Antibody variants against a carrier domain-containing protein

The target was a carrier domain-containing protein from Actinomycetota, with this sequence: MTSEAATPTALSIDEDTVLAQIAATLRELPDAGLEDAEISRETLFHDDLELESIDLVTLAGLLREQYGERVNLALFIADLELDEIIALTVGQLADYVTASLRATEES

The starting antibody Fv had these heavy and light chains: VH: EVQLVQSGAEVKKPGSSVKVSCKASGGTFRHYVTSWVRQAPGQGLEWMGGIRLARGRTNYAQKFQGRVTITADESTSTAYMELSSLRSEDTAVYYCARRRKGRRYPPSWGQGTLVTVSS VL: NFMLTQPHSVSESPGKTVTISCTRSSGSFRRRSLYWYQQRPGSAPTTVIYRANNRPSGVPDRFSGSIDSSSNSASLTISGLKTEDEADYYCQSGDPFLSLEVFGGGTKLTVL

Modelled complex:
């Protein structure tokens, strides 16, 4: 699937924009110490960001608030094995969010 | 860059307590893990415990559980380690060290505090 | 609990390359939890590698770190050895879920 730069319209969903939004959300997490974190597609949630369970709960709520109920972090993680969770990247979350938004709009 | 300055050397008698301080300059104190590490003469580094004010985390090595108390004061950016019921084998240099997540924050070490326990 | 095992000593001539190993007895090394320290006689330790392969400002690029998953070991490699590299070297690894930090026993590096 090819991702292209989108014009600023409600009909286009841009992977780079979603990544930037997720990065901004991560930097806002209270007491996570991520205010000035470098965040890219390759950034690991476990080894790079060291998120704790309270951070994941907060992130899940913020993502649902921003993107609606079609984005469910708990459900996204539920299908992952432990090794996949440890290796999870911010880019993979961005891809899930982008796919979820595109599926809803195309239906 | 974080600089860590520890309190001065101490000579203690067996059975007493010692409290070593570690004052930081720079950085957001509450996000650092401050660890206490000791080194007996001619020996390697031994982790004693650590504190992070964010999320209220304090942890101790099992060997020191019950004898060590680690605290911190965010307003002065100072961590403390108190070791009680001192014995001669507690003679060592005591270091503080700080680390936090992210590749912008290399760990830094204090200069060390010699504690000598003798009669 | 786990242990970190280092060789007691290594030696090599100036200009050569040395590798100091650190083998973890159980569980995997994680990049966020792997550190290397240098300690010269009479001095406090200083950080030469943090988070597996990052160098602090002022540490020369001839110092590098790596992890080998197949042997569950970490390595500190020092190329272009200089006499001032003569020191004790410690690896450190933690387990954030157990709130545990472990140091290796240290390796004395002798340069010639």
């Amino acid at each position: 699937m090819t991702s292209e730069a989108a014009t600023p319209t409600a009909l286009s969903i841009d992977e780079d924009t979603v990544l930037a939004q997720i990065a901004a959300t991560l930097r806002e997490l209270p007491d996570a110490g991520l205010e000035d974190a470098e965040i890219s597609r390759e950034t690991l949630f476990h080894d790079d960001l060291e998120l704790e369970s309270i951070d994941l709960v907060t992130l899940a709520g913020l993502l649902r608030e921003q993107y609606g109920e079609r984005v469910n972090l708990a459900l996204f993680i539920a299908d992952l094995e432990l090794d996949e969770i440890i290796a999870l990247t911010v880019g993979q979350l961005a891809d899930y969010v982008t796919a979820s938004l595109r599926a809803t709009e195309e239906s | 860059e974080v600089q860590l300055v520890q309190s001065g050397a101490e000579v203690k008698k067996p059975g007493s307590s010692v409290k070593v301080s570690c004052k930081a300059s720079g950085g957001t104190f509450r996000h650092y893990v401050t660890s206490w590490v000791r080194q007996a003469p001619g020996q390697g580094l031994e982790w004693m415990g650590g504190i992070r004010l964010a999320r209220g985390r304090t942890n101790y090595a099992q060997k020191f559980q019950g004898r060590v108390t680690i605290t911190a004061d965010e307003s002065t950016s100072t961590a403390y380690m108190e070791l009680s019921s001192l014995r001669s084998e507690d003679t060592a240099v005591y270091y503080c060290a700080r680390r936090r997540k992210g590749r912008r924050y290399p760990p830094s070490w204090g200069q060390g505090t010699l504690v000598t326990v003798s009669s | 609990n786990f242990m970190l095992t280092q060789p007691h000593s290594v030696s090599e001539s100036p200009g050569k390359t040395v590798t100091i190993s650190c083998t973890r007895s159980s569980g995997s090394f994680r990049r966020r939890s792997l550190y290397w320290y240098q300690q010269r006689p009479g001095s406090a330790p200083t950080t030469v590698i943090y988070r597996a392969n990052n160098r602090p400002s002022g540490v020369p690029d001839r110092f590098s770190g790596s992890i080998d998953s197949s042997s569950n070991s970490a390595s500190l490699t020092i190329s272009g050895l200089k006499t001032e590299d003569e020191a004790d070297y410690y690896c450190q690894s933690g387990d954030p879920f157990l709130s545990l930090e472990v140091f290796g026993g240290g390796t004395k590096l002798t340069v010639l």

All structures and binding changes described here were predicted by a computer model, and none was measured.

The first trial made the substitution heavy R55→L in CDR-H2, with residues numbered sequentially along each chain. The arginine had formed salt bridges with target E52 and D55, hydrogen-bonded to the backbone of target P30 and D31, and rested against D31 and I54. Predicted binding was greatly reduced, and the starting design remained the current lead. The variant could not be placed reliably on the target, probably because a leucine side chain offers neither charge nor hydrogen bonds to this acidic patch.

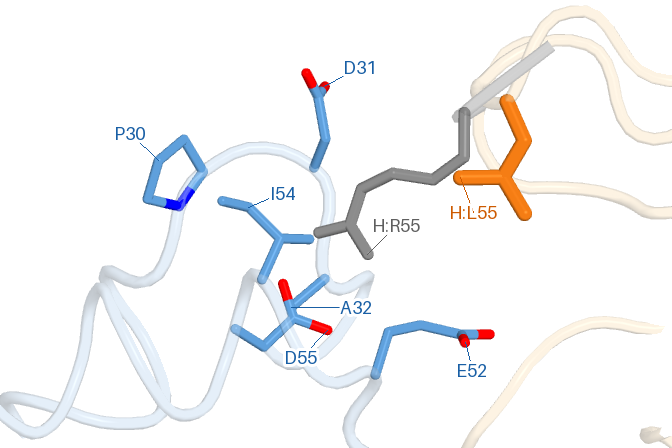
Heavy R55→L, with the old side chain in gray, the new one in orange, and target P30, D31, A32, E52, I54 and D55 in blue. These views use one predicted model apiece and draw its polar contacts as dashes; the text follows the consensus of the predictions, so the two can differ.

The second trial tested light R32→Y in CDR-L1, where the arginine hydrogen-bonded to the backbone of target H46 and lay against target D47 and E50. Predicted binding was essentially unchanged, so the substitution was not kept. Tyrosine touched the same residues without the hydrogen bond. Elsewhere, heavy A54 met target D31 and light R30 met target H46, while light R51 lost its bond to the backbone of target D47. These gains and losses may have roughly cancelled.

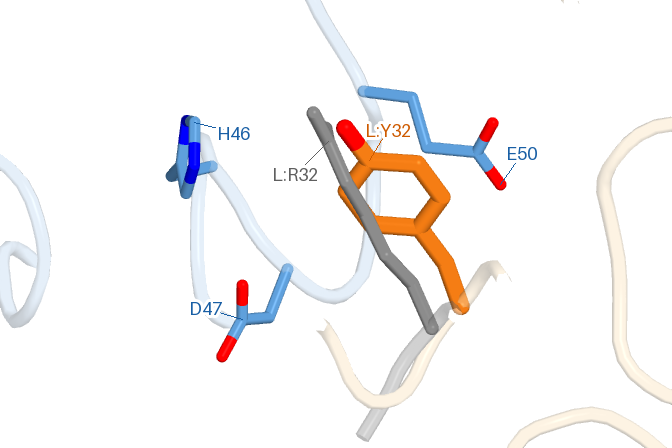
Light R32→Y beside target H46, D47 and E50.

Next, heavy R55→K put a different positive residue in place of the arginine that linked target E52 and D55 with the backbone of P30 and D31. Predicted binding fell sharply, and the current lead stayed. No dependable bound structure emerged. Charge alone therefore seemed insufficient: arginine's flat guanidinium group can donate hydrogen bonds across a wider span than lysine's compact amine.

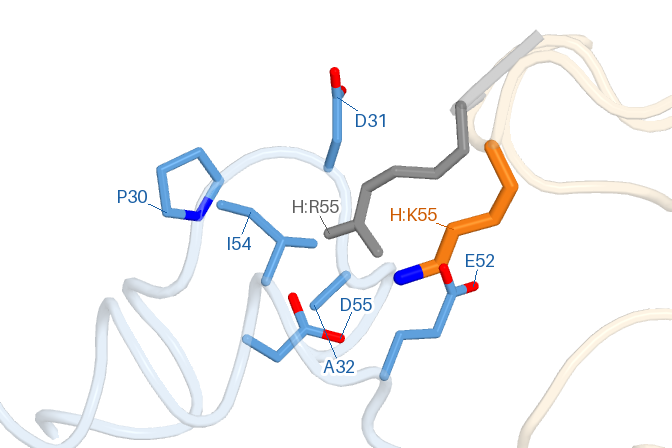
Heavy R55→K laid onto the earlier design's pose, near target P30, D31, E52 and D55.

Heavy R55→F then tried an aromatic ring at the same site, where arginine had combined its polar bonds with packing against target D31 and I54. This was expected to hurt binding badly and was dropped. The model found no convincing way to seat the variant. A ring can provide a flat packing surface, but that apparently could not replace the salt bridges and backbone bonds.

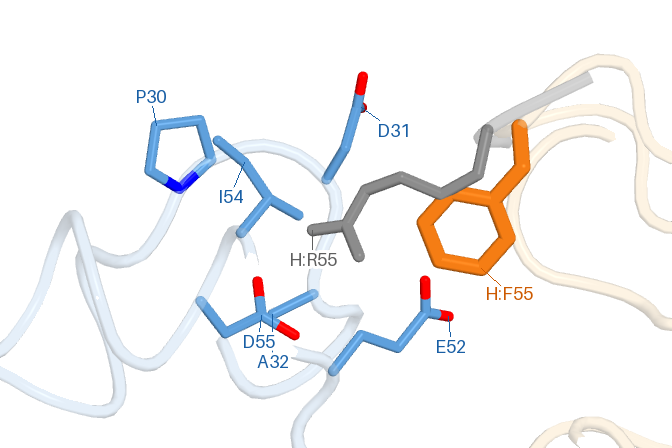
Heavy R55→F laid onto the earlier design's pose, near target D31, E52, I54 and D55.

The fifth trial moved to CDR-H3 with heavy R104→A. This arginine formed salt bridges with target D36 and E38, bonded to the backbone of D36 and leaned on E38. Predicted binding improved, and the variant became the current lead. Alanine only grazed target E38, but contacts shifted elsewhere. Heavy R30 switched its salt bridge from target D31 to E35, heavy R52 switched from target E52 to E50, and heavy R57 settled against E52. Heavy K101 lost its bond to the backbone of target L49. Removing a bulky residue from a strongly positive loop may have let the whole antibody sit differently, outweighing the local losses.

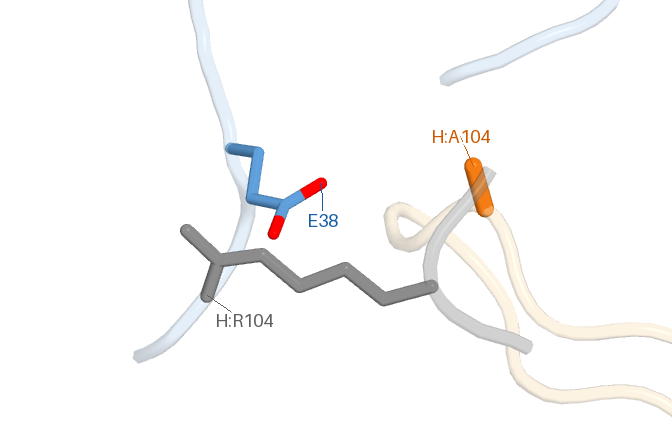
Heavy R104→A near target E38, with the old binder laid onto the new pose.

Light R32→Y was then tested on this background. In the rearranged interface, the arginine bonded to the backbone of target E42, lay against target L44, D47 and D48, and formed a salt bridge with D48. Predicted binding was greatly reduced, so arginine stayed. The variant had no trustworthy placement. A substitution that had been neutral was now costly, probably because the arginine had taken on a charge pairing that tyrosine could not supply.

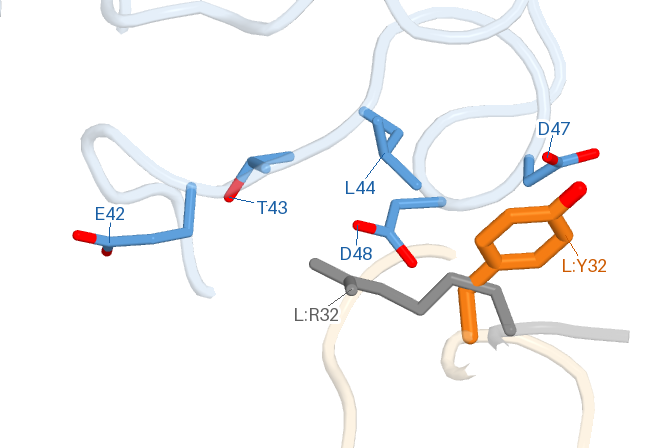
Light R32→Y beside target E42, T43, L44, D47 and D48.

Heavy R99→N replaced a CDR-H3 arginine that formed a salt bridge with target E50. The result was a large drop in predicted binding, and the substitution was discarded. The modelled complex was too uncertain to show new contacts, but asparagine is short and neutral, and likely lacked both the reach and the charge to hold the glutamate.

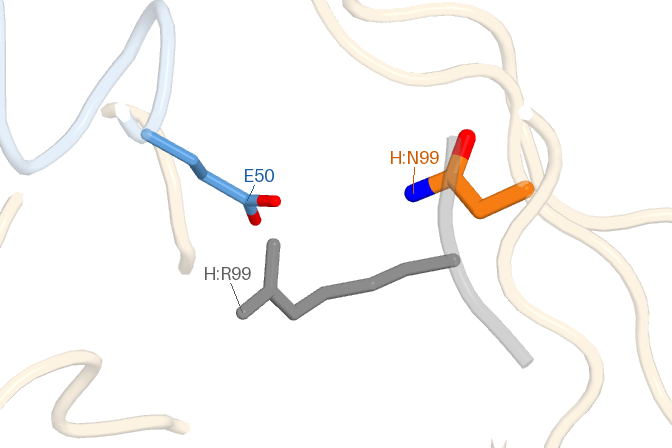
Heavy R99→N near target E50.

With heavy R55→E, the eighth trial reversed the charge of the residue that still engaged target E52 and D55 and the backbone of P30 and D31. Predicted binding was reduced, leaving the current lead in place. Glutamate only brushed target D31 and A32, while heavy R30 gained a salt bridge with D31 and heavy H31 touched target E35. Losing arginine's polar network was again the likely cause. The penalty was smaller than for the earlier replacements, but those were made on a different background, so this did not show that the site preferred glutamate to them.

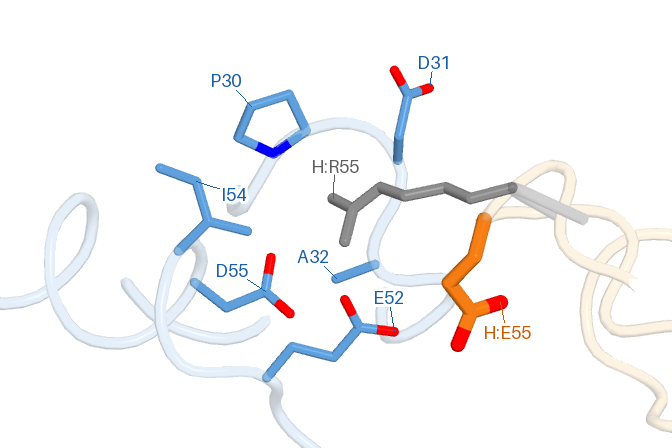
Heavy R55→E among target P30, D31, A32, E52 and D55.

Heavy G102→K added a long, positive side chain in CDR-H3, where glycine made backbone-to-backbone hydrogen bonds with target E38 and D48. Predicted binding dropped steeply, and glycine was retained. No reliable bound arrangement was found. The loop probably needed a very small or flexible residue to bring its backbone so close, leaving little room for lysine despite the surrounding acids.

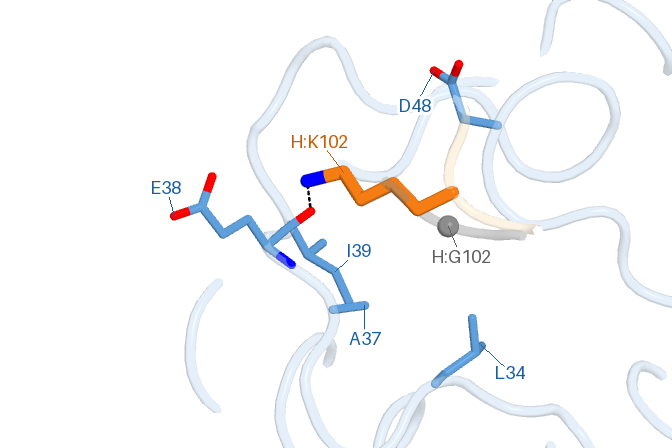
Heavy G102→K near target L34, A37, E38, I39 and D48.

The tenth trial, light G94→S, changed a CDR-L3 residue that had no persistent contact with the target. It was expected to help binding and was carried forward. Serine did not engage the target either, and the added contact was between heavy R103 and target A37. Serine is less flexible than glycine and may have steadied the loops, although the contacts did not establish this.

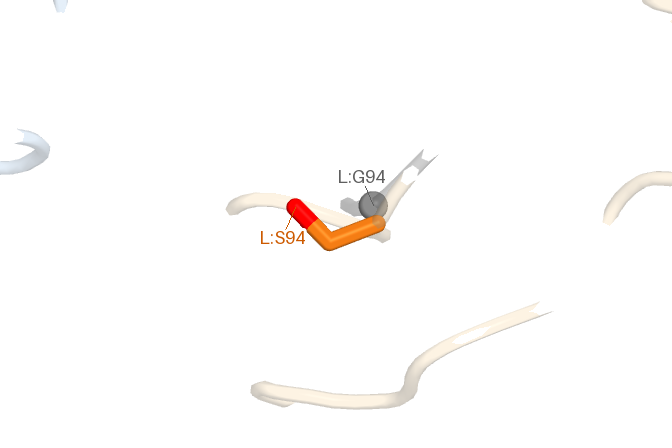
Light G94→S, with no target residue close enough to be drawn.

Heavy T34→I altered a CDR-H1 position that also lacked a lasting target contact. Predicted binding improved, making this the current lead. Isoleucine stayed clear of the target, and heavy R103 lost its packing against target D36, so the contacts did not explain the gain. Better hydrophobic packing within the antibody was one possibility.

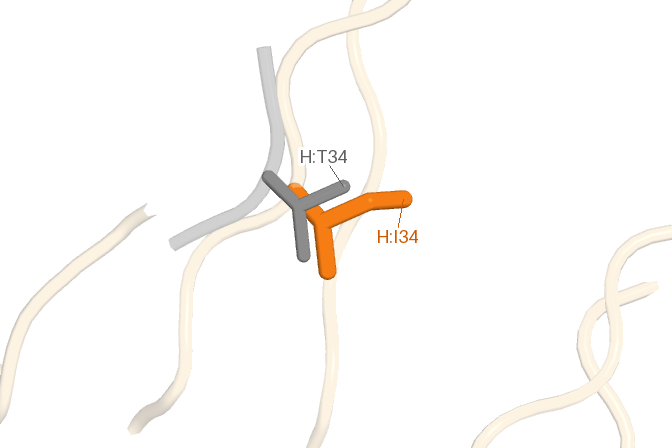
Heavy T34→I, with no target residue near enough to appear.

Heavy R103→K exchanged positive residues in CDR-H3, where the arginine bonded to the backbone of target D36 and rested on target E38. Predicted binding stayed about level, and the current lead was kept. Lysine lay against both residues and formed a salt bridge with D36. Unlike heavy position 55, this site seemed to accept either long, positive side chain.

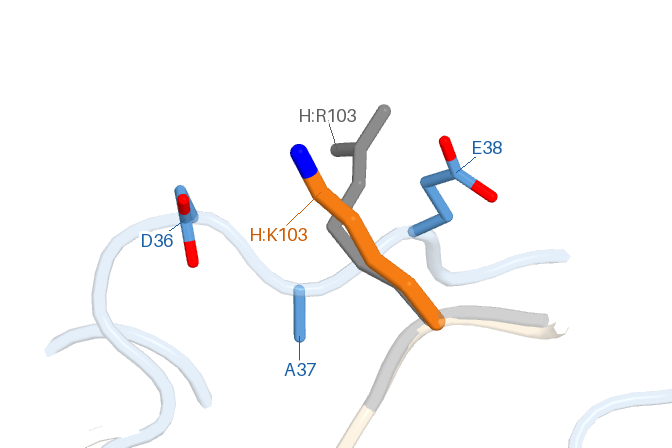
Heavy R103→K beside target D36, A37 and E38.

In CDR-L2, light R51→T replaced an arginine that formed a salt bridge with target D48. The substitution was expected to hurt binding and was not adopted. Threonine made no consistent target contact. Heavy R103 also lost its bond to the backbone of target D36, and light P96 parted from target I86. The missing charge pair may have loosened the interface beyond its own neighborhood.

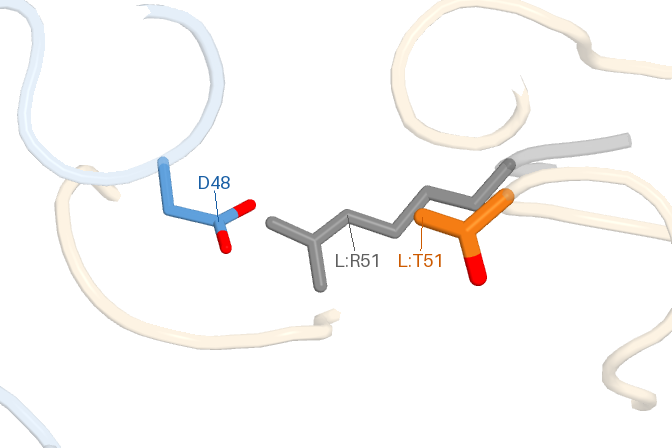
Light R51→T near target D48.

The fourteenth trial returned to light R32→Y, now alongside light S94 and heavy I34. The arginine still held the backbone of target E42, touched target L44 and D47, and paired with target D48. Predicted binding was far weaker, and the variant was set aside. Tyrosine kept only the contact with L44. This supported the idea that a ring could serve the hydrophobic part of the site but not its polar parts.

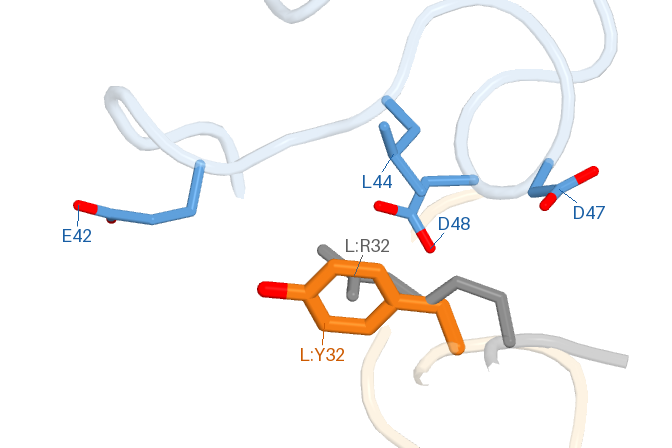
Light R32→Y with target E42, L44, D47 and D48.

Light P96→S changed a CDR-L3 proline that touched target I86 and hydrogen-bonded through its own backbone to target H46. Predicted binding improved, and serine joined the current lead. The backbone bond survived. Both this position and light F97 let go of target I86, while light L98 came to rest against target H46 and E50. Releasing proline's backbone constraint plausibly let the loop trade one packing arrangement for a more favorable one.

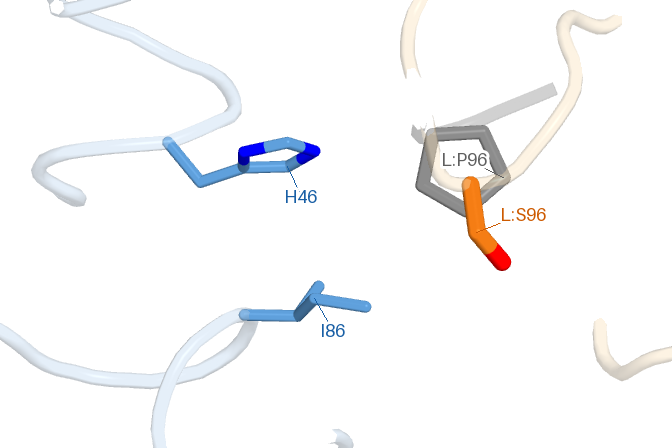
Light P96→S near target H46 and I86.

Heavy R52→K replaced the CDR-H2 arginine that formed a salt bridge with target E50. Predicted binding was reduced, so arginine was retained. Lysine preserved the salt bridge, but light L98 lost its contacts with target H46 and E50. Light F97 returned to target I86, and heavy R103 touched target D36. Arginine's shape may have helped organize the packing around E50 in a way that charge alone did not.

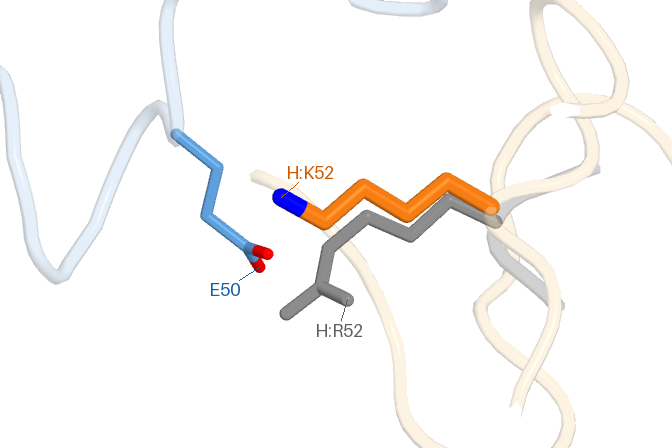
Heavy R52→K beside target E50.

In the same loop, heavy R57→I put a branched hydrophobic residue where arginine lay along target E52 and formed a salt bridge with it. Predicted binding declined, and the current lead stood. Isoleucine scarcely reached E52. Heavy R30 lost its salt bridge with target D31, and heavy R103 shifted its packing from target A37 to D36. The lost charge pairs were the likeliest explanation.

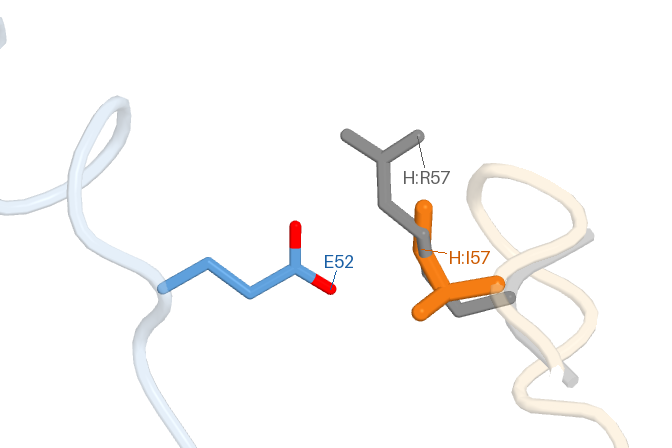
Heavy R57→I beside target E52.

Heavy R100→N shortened and neutralized a CDR-H3 residue that formed a salt bridge with target D36. Predicted binding was about unchanged, and the substitution was not carried forward. Asparagine had no stable target contact, heavy R30 lost its salt bridge with target D31, and heavy R103 moved its packing from target A37 to D36. Heavy R103 may have partly compensated, but the same shift had accompanied a decline in the previous trial, so the contacts did not fully explain this tolerance.

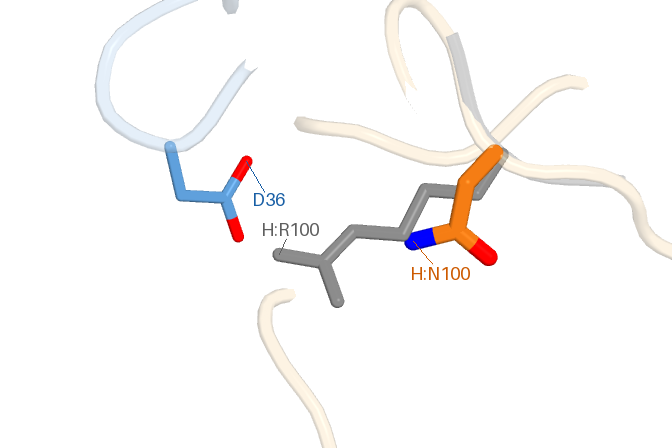
Heavy R100→N near target D36.

The best design overall combined heavy T34→I and R104→A with light G94→S and P96→S, and its predicted binding was greatly improved over the start, with a confidently modelled interface. Its sequence was: VH: EVQLVQSGAEVKKPGSSVKVSCKASGGTFRHYVISWVRQAPGQGLEWMGGIRLARGRTNYAQKFQGRVTITADESTSTAYMELSSLRSEDTAVYYCARRRKGRAYPPSWGQGTLVTVSS VL: NFMLTQPHSVSESPGKTVTISCTRSSGSFRRRSLYWYQQRPGSAPTTVIYRANNRPSGVPDRFSGSIDSSSNSASLTISGLKTEDEADYYCQSSDSFLSLEVFGGGTKLTVL

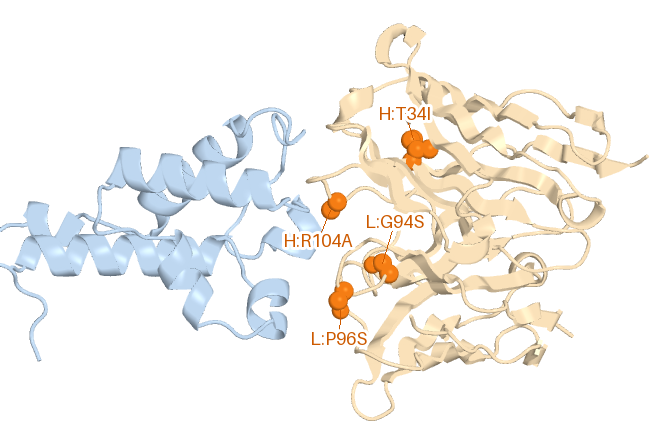
The whole final complex, with the target in pale blue, the binder in pale orange and the side chains that differ from the start as orange spheres.

The predictions favored a binder that met this acidic surface with well-placed arginines. Heavy R55, joining target E52 and D55 to the backbone of P30 and D31, tolerated none of the replacements tried. Heavy R99 at target E50 and light R32 at target E42 and D48 were similarly sensitive in the final arrangement. Arginine was also preferred at heavy 52, heavy 57 and light 51, facing target E50, E52 and D48 respectively. Heavy 103 accepted lysine, and heavy 100 could do without its charge.

Around these residues, the predictions favored glycine at heavy 102 for close backbone pairing, alanine at heavy 104, and serine at light 96, with light L98 lying against target H46 and E50. Away from direct contact, they preferred serine at light 94 and isoleucine at heavy 34. They argued against hydrophobic, short polar or acidic replacements for the key arginines, against assuming that lysine could stand in for them, and against long side chains at heavy 102 and 104, even positive ones that appeared to suit the target's charge.